Biochemist: The target is molybdopterin oxidoreductase: MTVEKIVCVLCPMGCKIKYRVEDGKIVSVQGNRCPRGLSYLEDELKEPKRIVPTSVKVVNGELPLVSVKTNRPIPKRLIPKFMQLIKQVQAEAPVKVGDVILKNVLDTGVDVIATRTVKRVNSA

The starting nanobody, numbered sequentially like the target, is: QLQLVESGGGLVQAGGSMRLSCAASRNIRNYEMGWHRQAPGKQRELVAKIQLGYPRYADSVKGRFTISRDNTKNTVYLQMNSLKVEDTAVYYCAAESLIRPEKYWGQGTQVTVSS

Here is the predicted structure of the unmutated complex.
């Protein structure tokens, strides 16, 4: 029985959660300051998830790339496939913050959204 | 308006192979393409779909069916191997926009697998 640690990243508090796992089950938890910390630990142990920031090619934009992110966490195990898939995506300028760039990525129900604006070039 | 036309269906013996094609009337780059099927008396079910270069399959066809796409020809394919009588159905091509909640269907092509 080994005490393990994780940091909850759901809010700026960054609670350090100490926990023990026995036979694949959580037997003790300390350090969470709210119910979300416990939920975070349970999700992380079953299927770790991350919001993934990256860049996407922009066609006809003032900039060649636009920053994007997943609008919710996706399973960590899918990140290598996600990075391969997102390289194939092209956004058409103009792009505005919040625009959906790719719907339902890898059947997760999660969308990829723009995190900056890229204007269209006037001389195409 | 995106139009989808399936072809390649017909009669095939169990254990055999068949390839379906779906020709699109316009560029399919921004669409998730897929194949669904409907057997008599049953609801339409997903067979395979491909999001850009990422394919996904129903459990009943994994290892036997392969979806692929050729964006330069605006065409999606379904290679069906090791066919079973249970695969008998009308097969429909579908396209779903990667950006908007828009979905288009073909009219279907019959696949009949005889024992």
């Amino acid at each position: 029985m080994t005490v393990e640690k994780i940091v909850c990243v759901l809010c700026p508090m960054g609670c350090k959660i100490k926990y023990r796992v026995e036979d694949g089950k959580i037997v003790s938890v300390q350090g969470n300051r709210c119910p979300r910390g416990l939920s975070y630990l349970e999700d992380e142990l079953k299927e770790p998830k991350r919001i993934v920031p990256t860049s996407v090619k922009v066609v006809n934009g003032e900039l060649p790339l636009v920053s994007v992110k997943t609008n919710r966490p996706i399973p960590k195990r899918l990140i290598p496939k996600f990075m391969q898939l997102i390289k194939q995506v092209q956004a058409e300028a103009p792009v505005k913050v919040g625009d959906v760039i790719l719907k339902n990525v890898l059947d997760t129900g999660v969308d990829v959204i723009a995190t900056r604006t890229v204007k269209r070039v006037n001389s195409a | 308006q995106l139009q989808l036309v399936e072809s390649g269906g017909g009669l095939v013996q169990a254990g055999g192979s068949m390839r379906l094609s779906c020709a699109a009337s316009r560029n399919i780059r921004n669409y998730e393409m897929g194949w669904h099927r409907q057997a008599p008396g049953k609801q339409r079910e997903l067979v395979a779909k491909i999001q850009l270069g990422y394919p996904r399959y129903a459990d009943s066809v994994k290892g036997r069916f392969t979806i692929s796409r050729d964006n330069t020809k605006n065409t999606v394919y379904l290679q069906m191997n090791s066919l079973k009588v249970e695969d008998t159905a009308v097969y429909y091509c579908a396209a779903e926009s990667l950006i908007r909640p828009e979905k288009y269907w073909g009219q279907g092509t019959q696949v009949t697998v005889s024992s």

Structural biologist: All the structures and binding outcomes here are predictions, with no measurements behind them.

Biochemist: How does the first round go, with S97→W and R100→E in the binder's CDR3?

Structural biologist: The variant ranks far lower than the start. Both original residues only graze target K103, and afterward there is no reliable model of the complex. Added bulk or the reversed charge could be responsible.

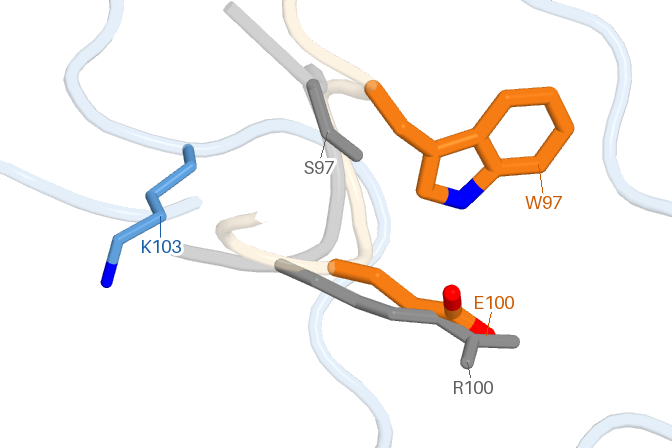
S97→W and R100→E near target K103, with old side chains gray, new ones orange and target residues blue. These views use one predicted model apiece and draw its polar contacts as dashes; some don't hold up in repeat predictions, and the text doesn't count them.

Biochemist: What about Q51→I in CDR2 with I99→R in CDR3?

Structural biologist: That is expected to be a much weaker binder. Binder Q51 rests against target L85 and V105 and hydrogen-bonds to the backbone of K103, N104 and L106, while binder I99 just brushes target V100 and K103. The new binding mode is uncertain, but isoleucine's side chain cannot make glutamine's bonds.

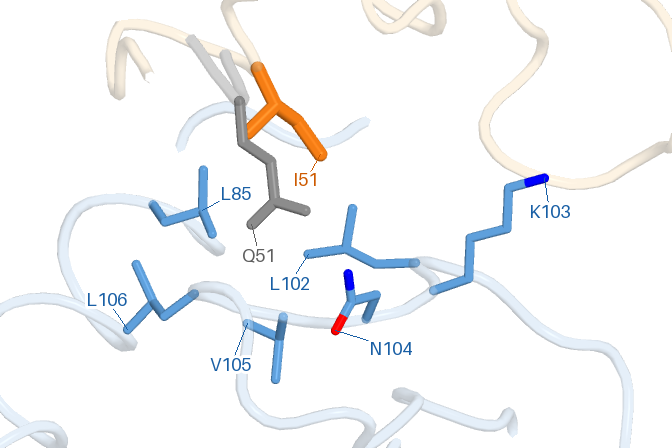
Q51→I with target L85 and L102 through L106.

Biochemist: And R29→L alone, in CDR1?

Structural biologist: It ranks lower than the start. The arginine donates a hydrogen bond to the backbone of target Q88, which leucine's side chain cannot do. That may matter, though the variant cannot be placed reliably.

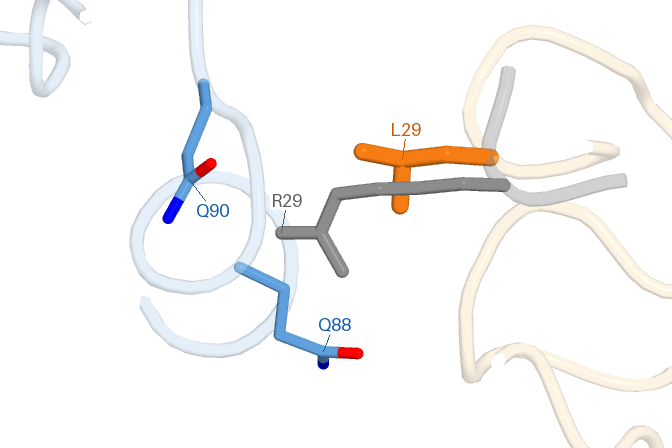
R29→L with target Q88 and Q90.

Biochemist: What does Q51→A do by itself?

Structural biologist: The design ranks far lower. No dependable pose emerges, but a methyl group cannot replace an amide bonded to the target backbone at K103, N104 and L106. I infer that this glutamine is an anchor.

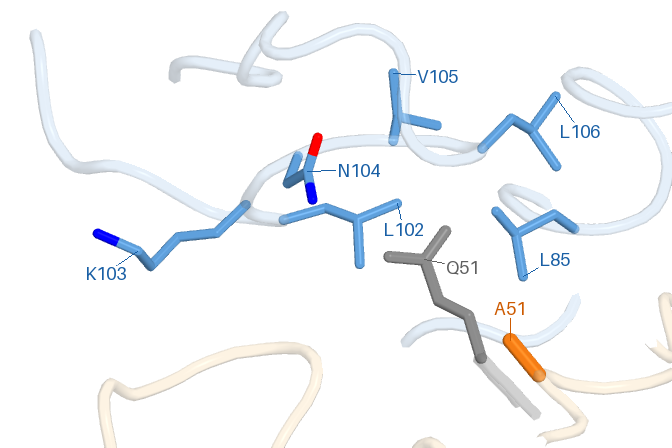
Q51→A with target L85 and L102 through L106.

Biochemist: Suppose R29→Y is paired with Y54→L in CDR2.

Structural biologist: A much weaker binder is expected. This removes both the arginine bonded to target Q88 and the aromatic ring lying against target K81 and L106. Where the new side chains sit is unclear, as is each one's share of the loss.

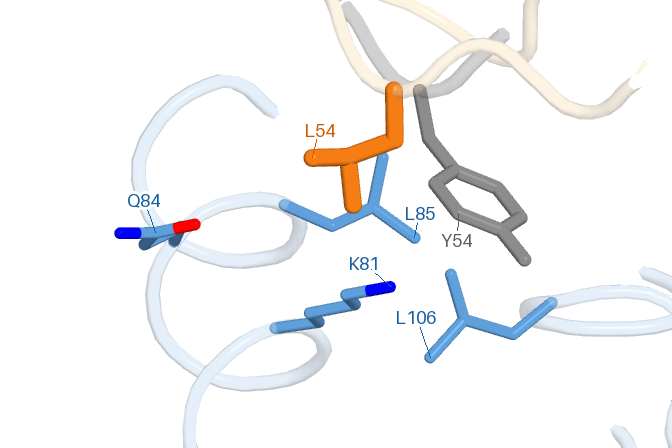
Y54→L with target K81, Q84, L85 and L106.

Biochemist: How does Y54→W fare?

Structural biologist: It ranks far higher and becomes the current lead. Tryptophan keeps tyrosine's contacts with target K81 and L106 and also reaches D107. Its larger ring system probably covers this patch better, even though binder Q51 loses its bond to the target K103 backbone.

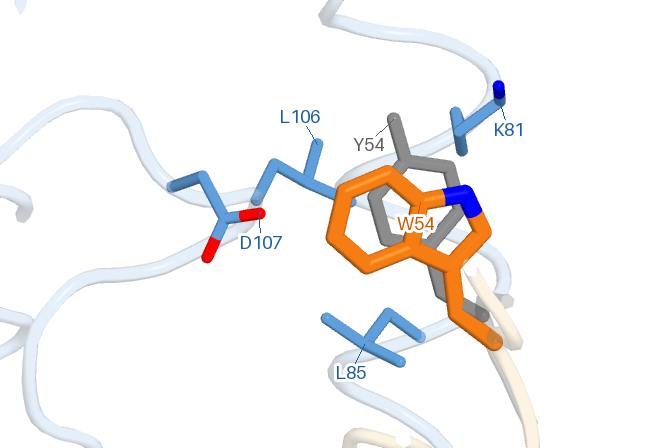
Y54→W with target K81, L85, L106 and D107.

Biochemist: On that lead, what comes of L98→I and I99→R in CDR3?

Structural biologist: The pair is expected to give a stronger binder, and both are carried forward. Binder I98 retains leucine's contact with target L102 and backbone bond to K103, and adds V89. At binder position 99, isoleucine touched target I101; arginine does too, but also forms a salt bridge with D99, lies against V100 and bonds to its backbone.

Target K103 also gains a salt bridge from binder E96 and a hydrogen bond from the binder's S97 backbone. Either replacement, or both, could account for the improvement.

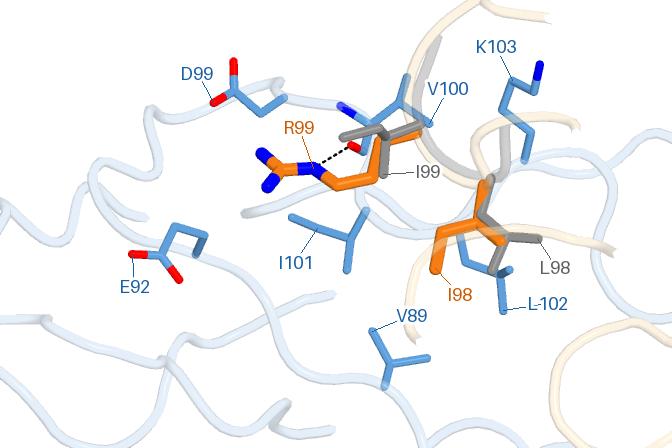
L98→I and I99→R with target V89, E92 and D99 through K103.

Biochemist: What does Q51→I do alone in this background?

Structural biologist: It ranks lower than the current lead. Glutamine here bonds to the target backbone at K103, N104 and L106, whereas isoleucine merely skims L85 and L102. Binder G53 also loses its bond to target Q88, and binder R56 its packing against target D107. The exposed backbone seems to need a polar partner.

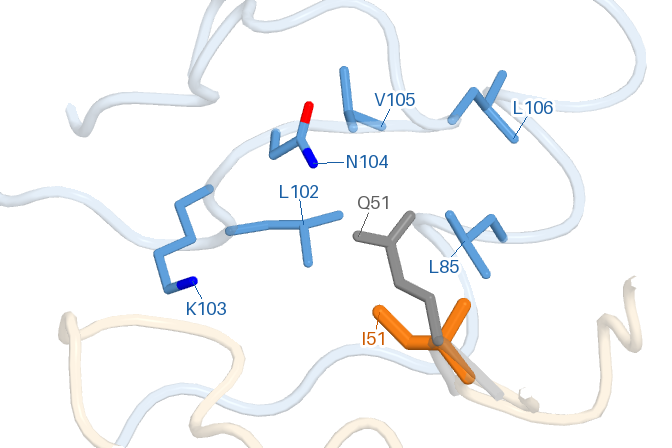
Q51→I beside target L85 and L102 through L106.

Biochemist: How about R56→K in CDR2 together with R99→P?

Structural biologist: That round yields a design ranking far lower. Lysine preserves the salt bridge to target D107 but lacks arginine's packing there. Proline keeps only the contact with target I101, giving up D99 and V100, and its ring may also constrain the loop.

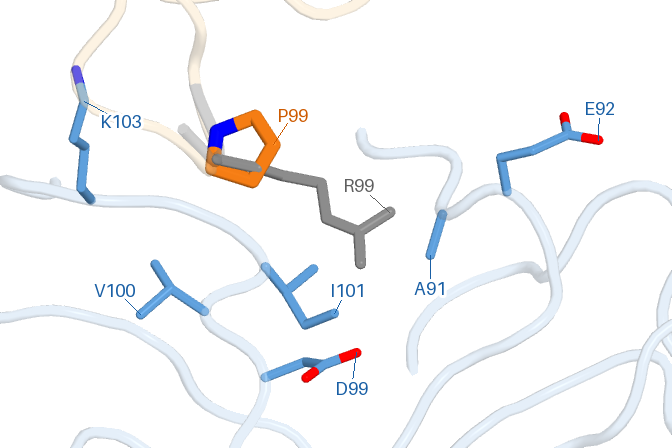
R99→P with target residues including D99, V100 and I101.

Biochemist: And W54→Y with I98→F?

Structural biologist: This is expected to be a far weaker binder. Tyrosine no longer reaches target D107, and phenylalanine loses target V89 while keeping L102 and K103. Binder Q51, G53 and S97 lose contacts too. The earlier comparison at position 54 suggests that tyrosine contributes, but phenylalanine's share is unknown.

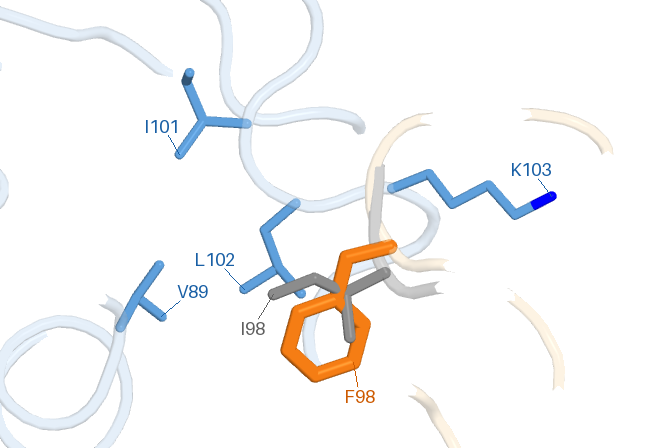
I98→F with target V89, I101, L102 and K103.

Biochemist: Where does R29→S with I98→V land?

Structural biologist: Lower in rank than the current lead. Binder R29 now lies against target Q90 and hydrogen-bonds to it, while serine finds no lasting partner. Valine, a carbon shorter than isoleucine, holds on to target L102 and K103 but falls short of V89.

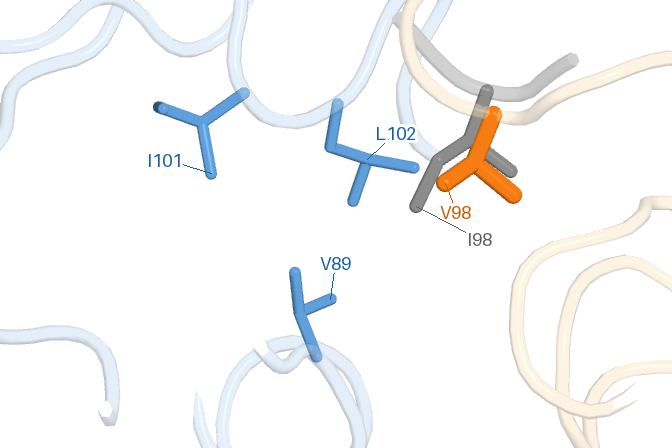
I98→V with target V89, I101 and L102.

Biochemist: What happens with L52→F and R56→L, both in CDR2?

Structural biologist: The prediction is a much weaker binder. Phenylalanine stays against target L85 and Q88 but trades L102 for V89. Leucine at 56 still touches target D107 but has no charge for the salt bridge. Binder Q51 loses target L102, and binder G53 its bond to target Q88. Binder E32 no longer sits near the like charge of target D107, but any relief is apparently too small to compensate.

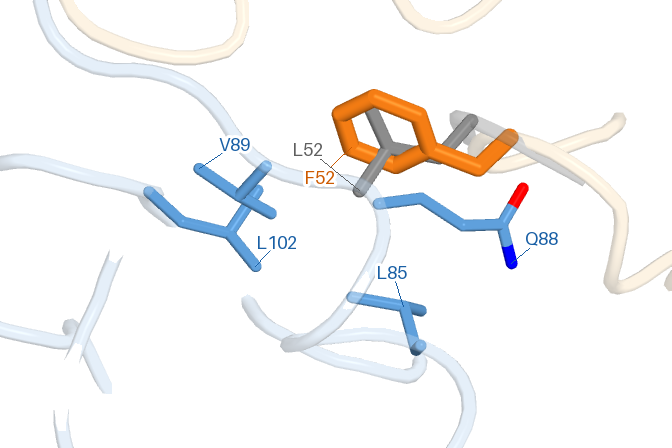
L52→F with target L85, Q88, V89 and L102.

Biochemist: And L52→V combined with S97→G?

Structural biologist: It ranks lower. Valine also exchanges target L102 for V89, and glycine leaves only a faint contact with target K103 in place of a backbone hydrogen bond. Binder Q51 and G53 lose their contacts with target L85 and Q88, respectively. Shifted packing or a looser CDR3 could explain it.

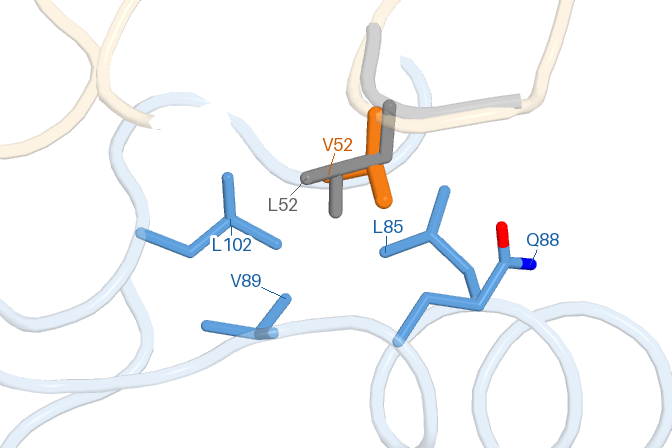
L52→V with target L85, Q88, V89 and L102.

Biochemist: What is the effect of E96→D in CDR3?

Structural biologist: The ranking is essentially unchanged, so the lead keeps glutamate. Either acid forms a salt bridge with target K103, whose flexible side chain can presumably accommodate the difference in length.

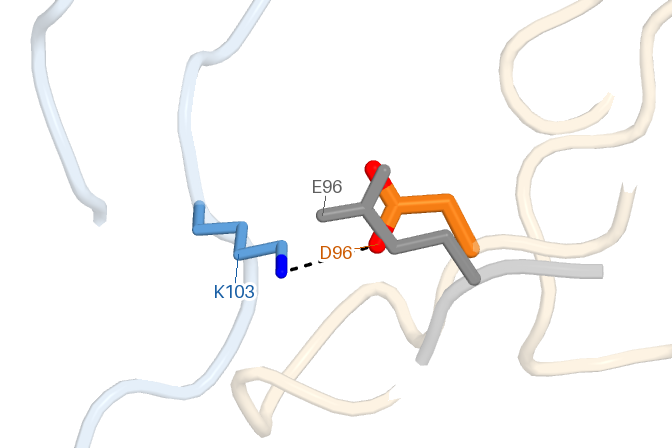
E96→D with target K103.

Biochemist: How does R99→L compare?

Structural biologist: It is expected to be a weaker binder. Leucine still meets target I101, but the salt bridge to D99 and the contacts with V100 disappear, as does the bond from binder S97 to target K103. This single replacement suggests that arginine's long, charged side chain offers more than nonpolar packing does.

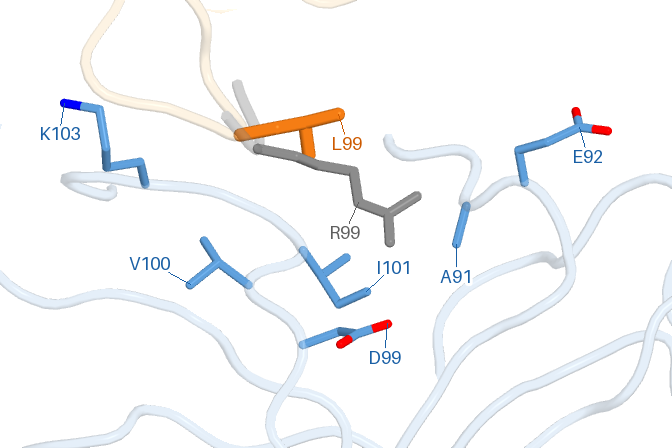
R99→L with target residues including D99, V100, I101 and K103.

Biochemist: And R29→S on its own?

Structural biologist: It ranks about level with the current lead and is not kept. The contacts with target Q90 vanish, along with the bridge between binder R99 and target D99, so the contacts do not explain the tie. It does point to I98→V as the likelier cause of the drop when the two were paired.

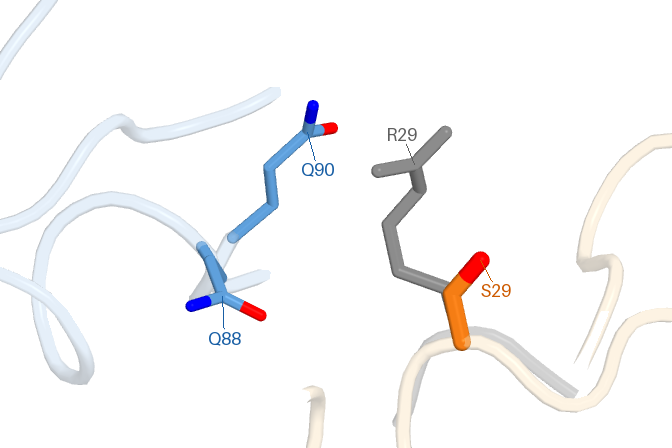
R29→S with target Q88 and Q90.

Biochemist: What about a round with G53→S in CDR2 and R100→Y in CDR3?

Structural biologist: That ranks higher, and both join the current lead. Serine keeps glycine's backbone bond to target Q88 and adds another through its hydroxyl. Tyrosine makes the same backbone bond to target K103 as arginine did, while removing a positive charge near that lysine. Binder R99 also gains a bond to the target P94 backbone. Either replacement may be helping.

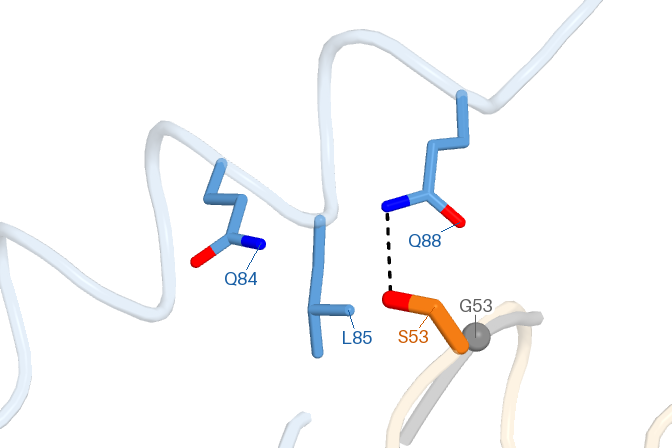
G53→S with target Q84, L85 and Q88.

Biochemist: How does this lead respond to Q51→I?

Structural biologist: A weaker binder is expected. Glutamine's packing against target L102 and V105 and its bonds to the K103, N104 and L106 backbone give way to glancing contacts with L85 and L102. Binder N30 loses its bond to the target Q90 backbone, and binder L52 loses target V89 and L102, so glutamine may help seat other residues too.

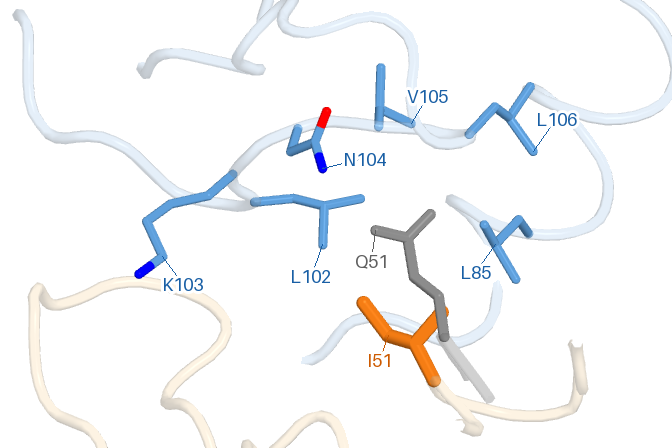
Q51→I among target L85 and L102 through L106.

Biochemist: And to S97→F?

Structural biologist: Its rank hardly moves, and serine stays. The bond to target K103 comes from the backbone at 97, so it survives. Binder E96 and P101 gain packing against target K103, and binder R99 against target V100. Perhaps offsetting that, R99 loses its bonds to the target E92 and P94 backbone, and binder Y100 its bond to target K103.

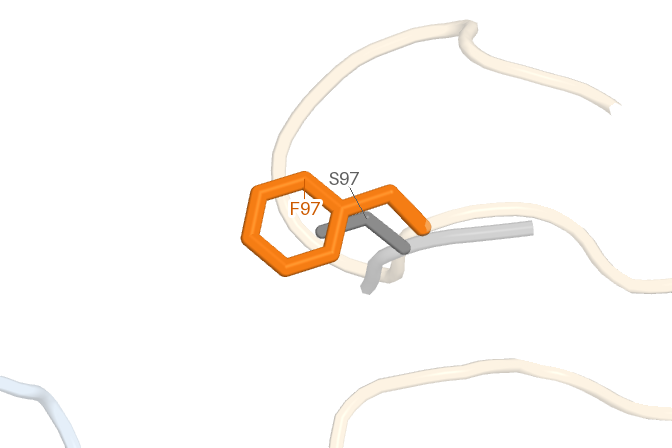
S97→F, with no target residue near enough to be drawn.

Biochemist: Which design comes out best overall?

Structural biologist: The one carrying G53→S, Y54→W, L98→I, I99→R and R100→Y. It has a confidently modelled interface and is expected to be a much stronger binder than the start. Its sequence is: QLQLVESGGGLVQAGGSMRLSCAASRNIRNYEMGWHRQAPGKQRELVAKIQLSWPRYADSVKGRFTISRDNTKNTVYLQMNSLKVEDTAVYYCAAESIRYPEKYWGQGTQVTVSS

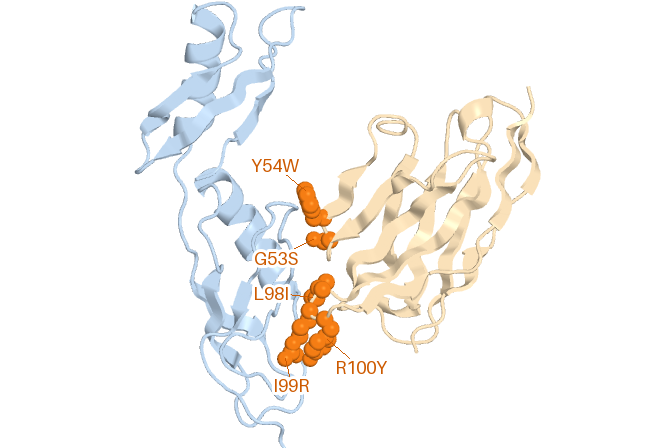
The whole final complex, with the target pale blue, the binder pale orange and side chains that differ from the start as orange spheres.

Biochemist: So what does this target want from a binder?

Structural biologist: In CDR2, the predictions favor glutamine at 51 to bond with the target backbone at K103, N104 and L106, and tryptophan at 54 to cover target K81, L106 and D107. On the evidence of paired replacements only, they also favor leucine at 52 against target L85 and L102, serine at 53 bonding to target Q88, and arginine at 56 against target D107.

In CDR3, they favor arginine at 99 near target D99, probably isoleucine at 98 between target V89 and L102, and either acid at 96 facing target K103. Binder positions 97 and 100 hold that lysine through their backbones, with serine or phenylalanine acceptable at 97 and tyrosine at 100 in the best design. In CDR1, position 29 tolerates serine in an improved background, although leucine there sets the start back.

The clearest things to avoid are alanine or isoleucine at 51, a smaller side chain at 54 and leucine at 99. Combinations that resize 52 or 98, or remove arginine from 56, are also predicted to give weaker binders.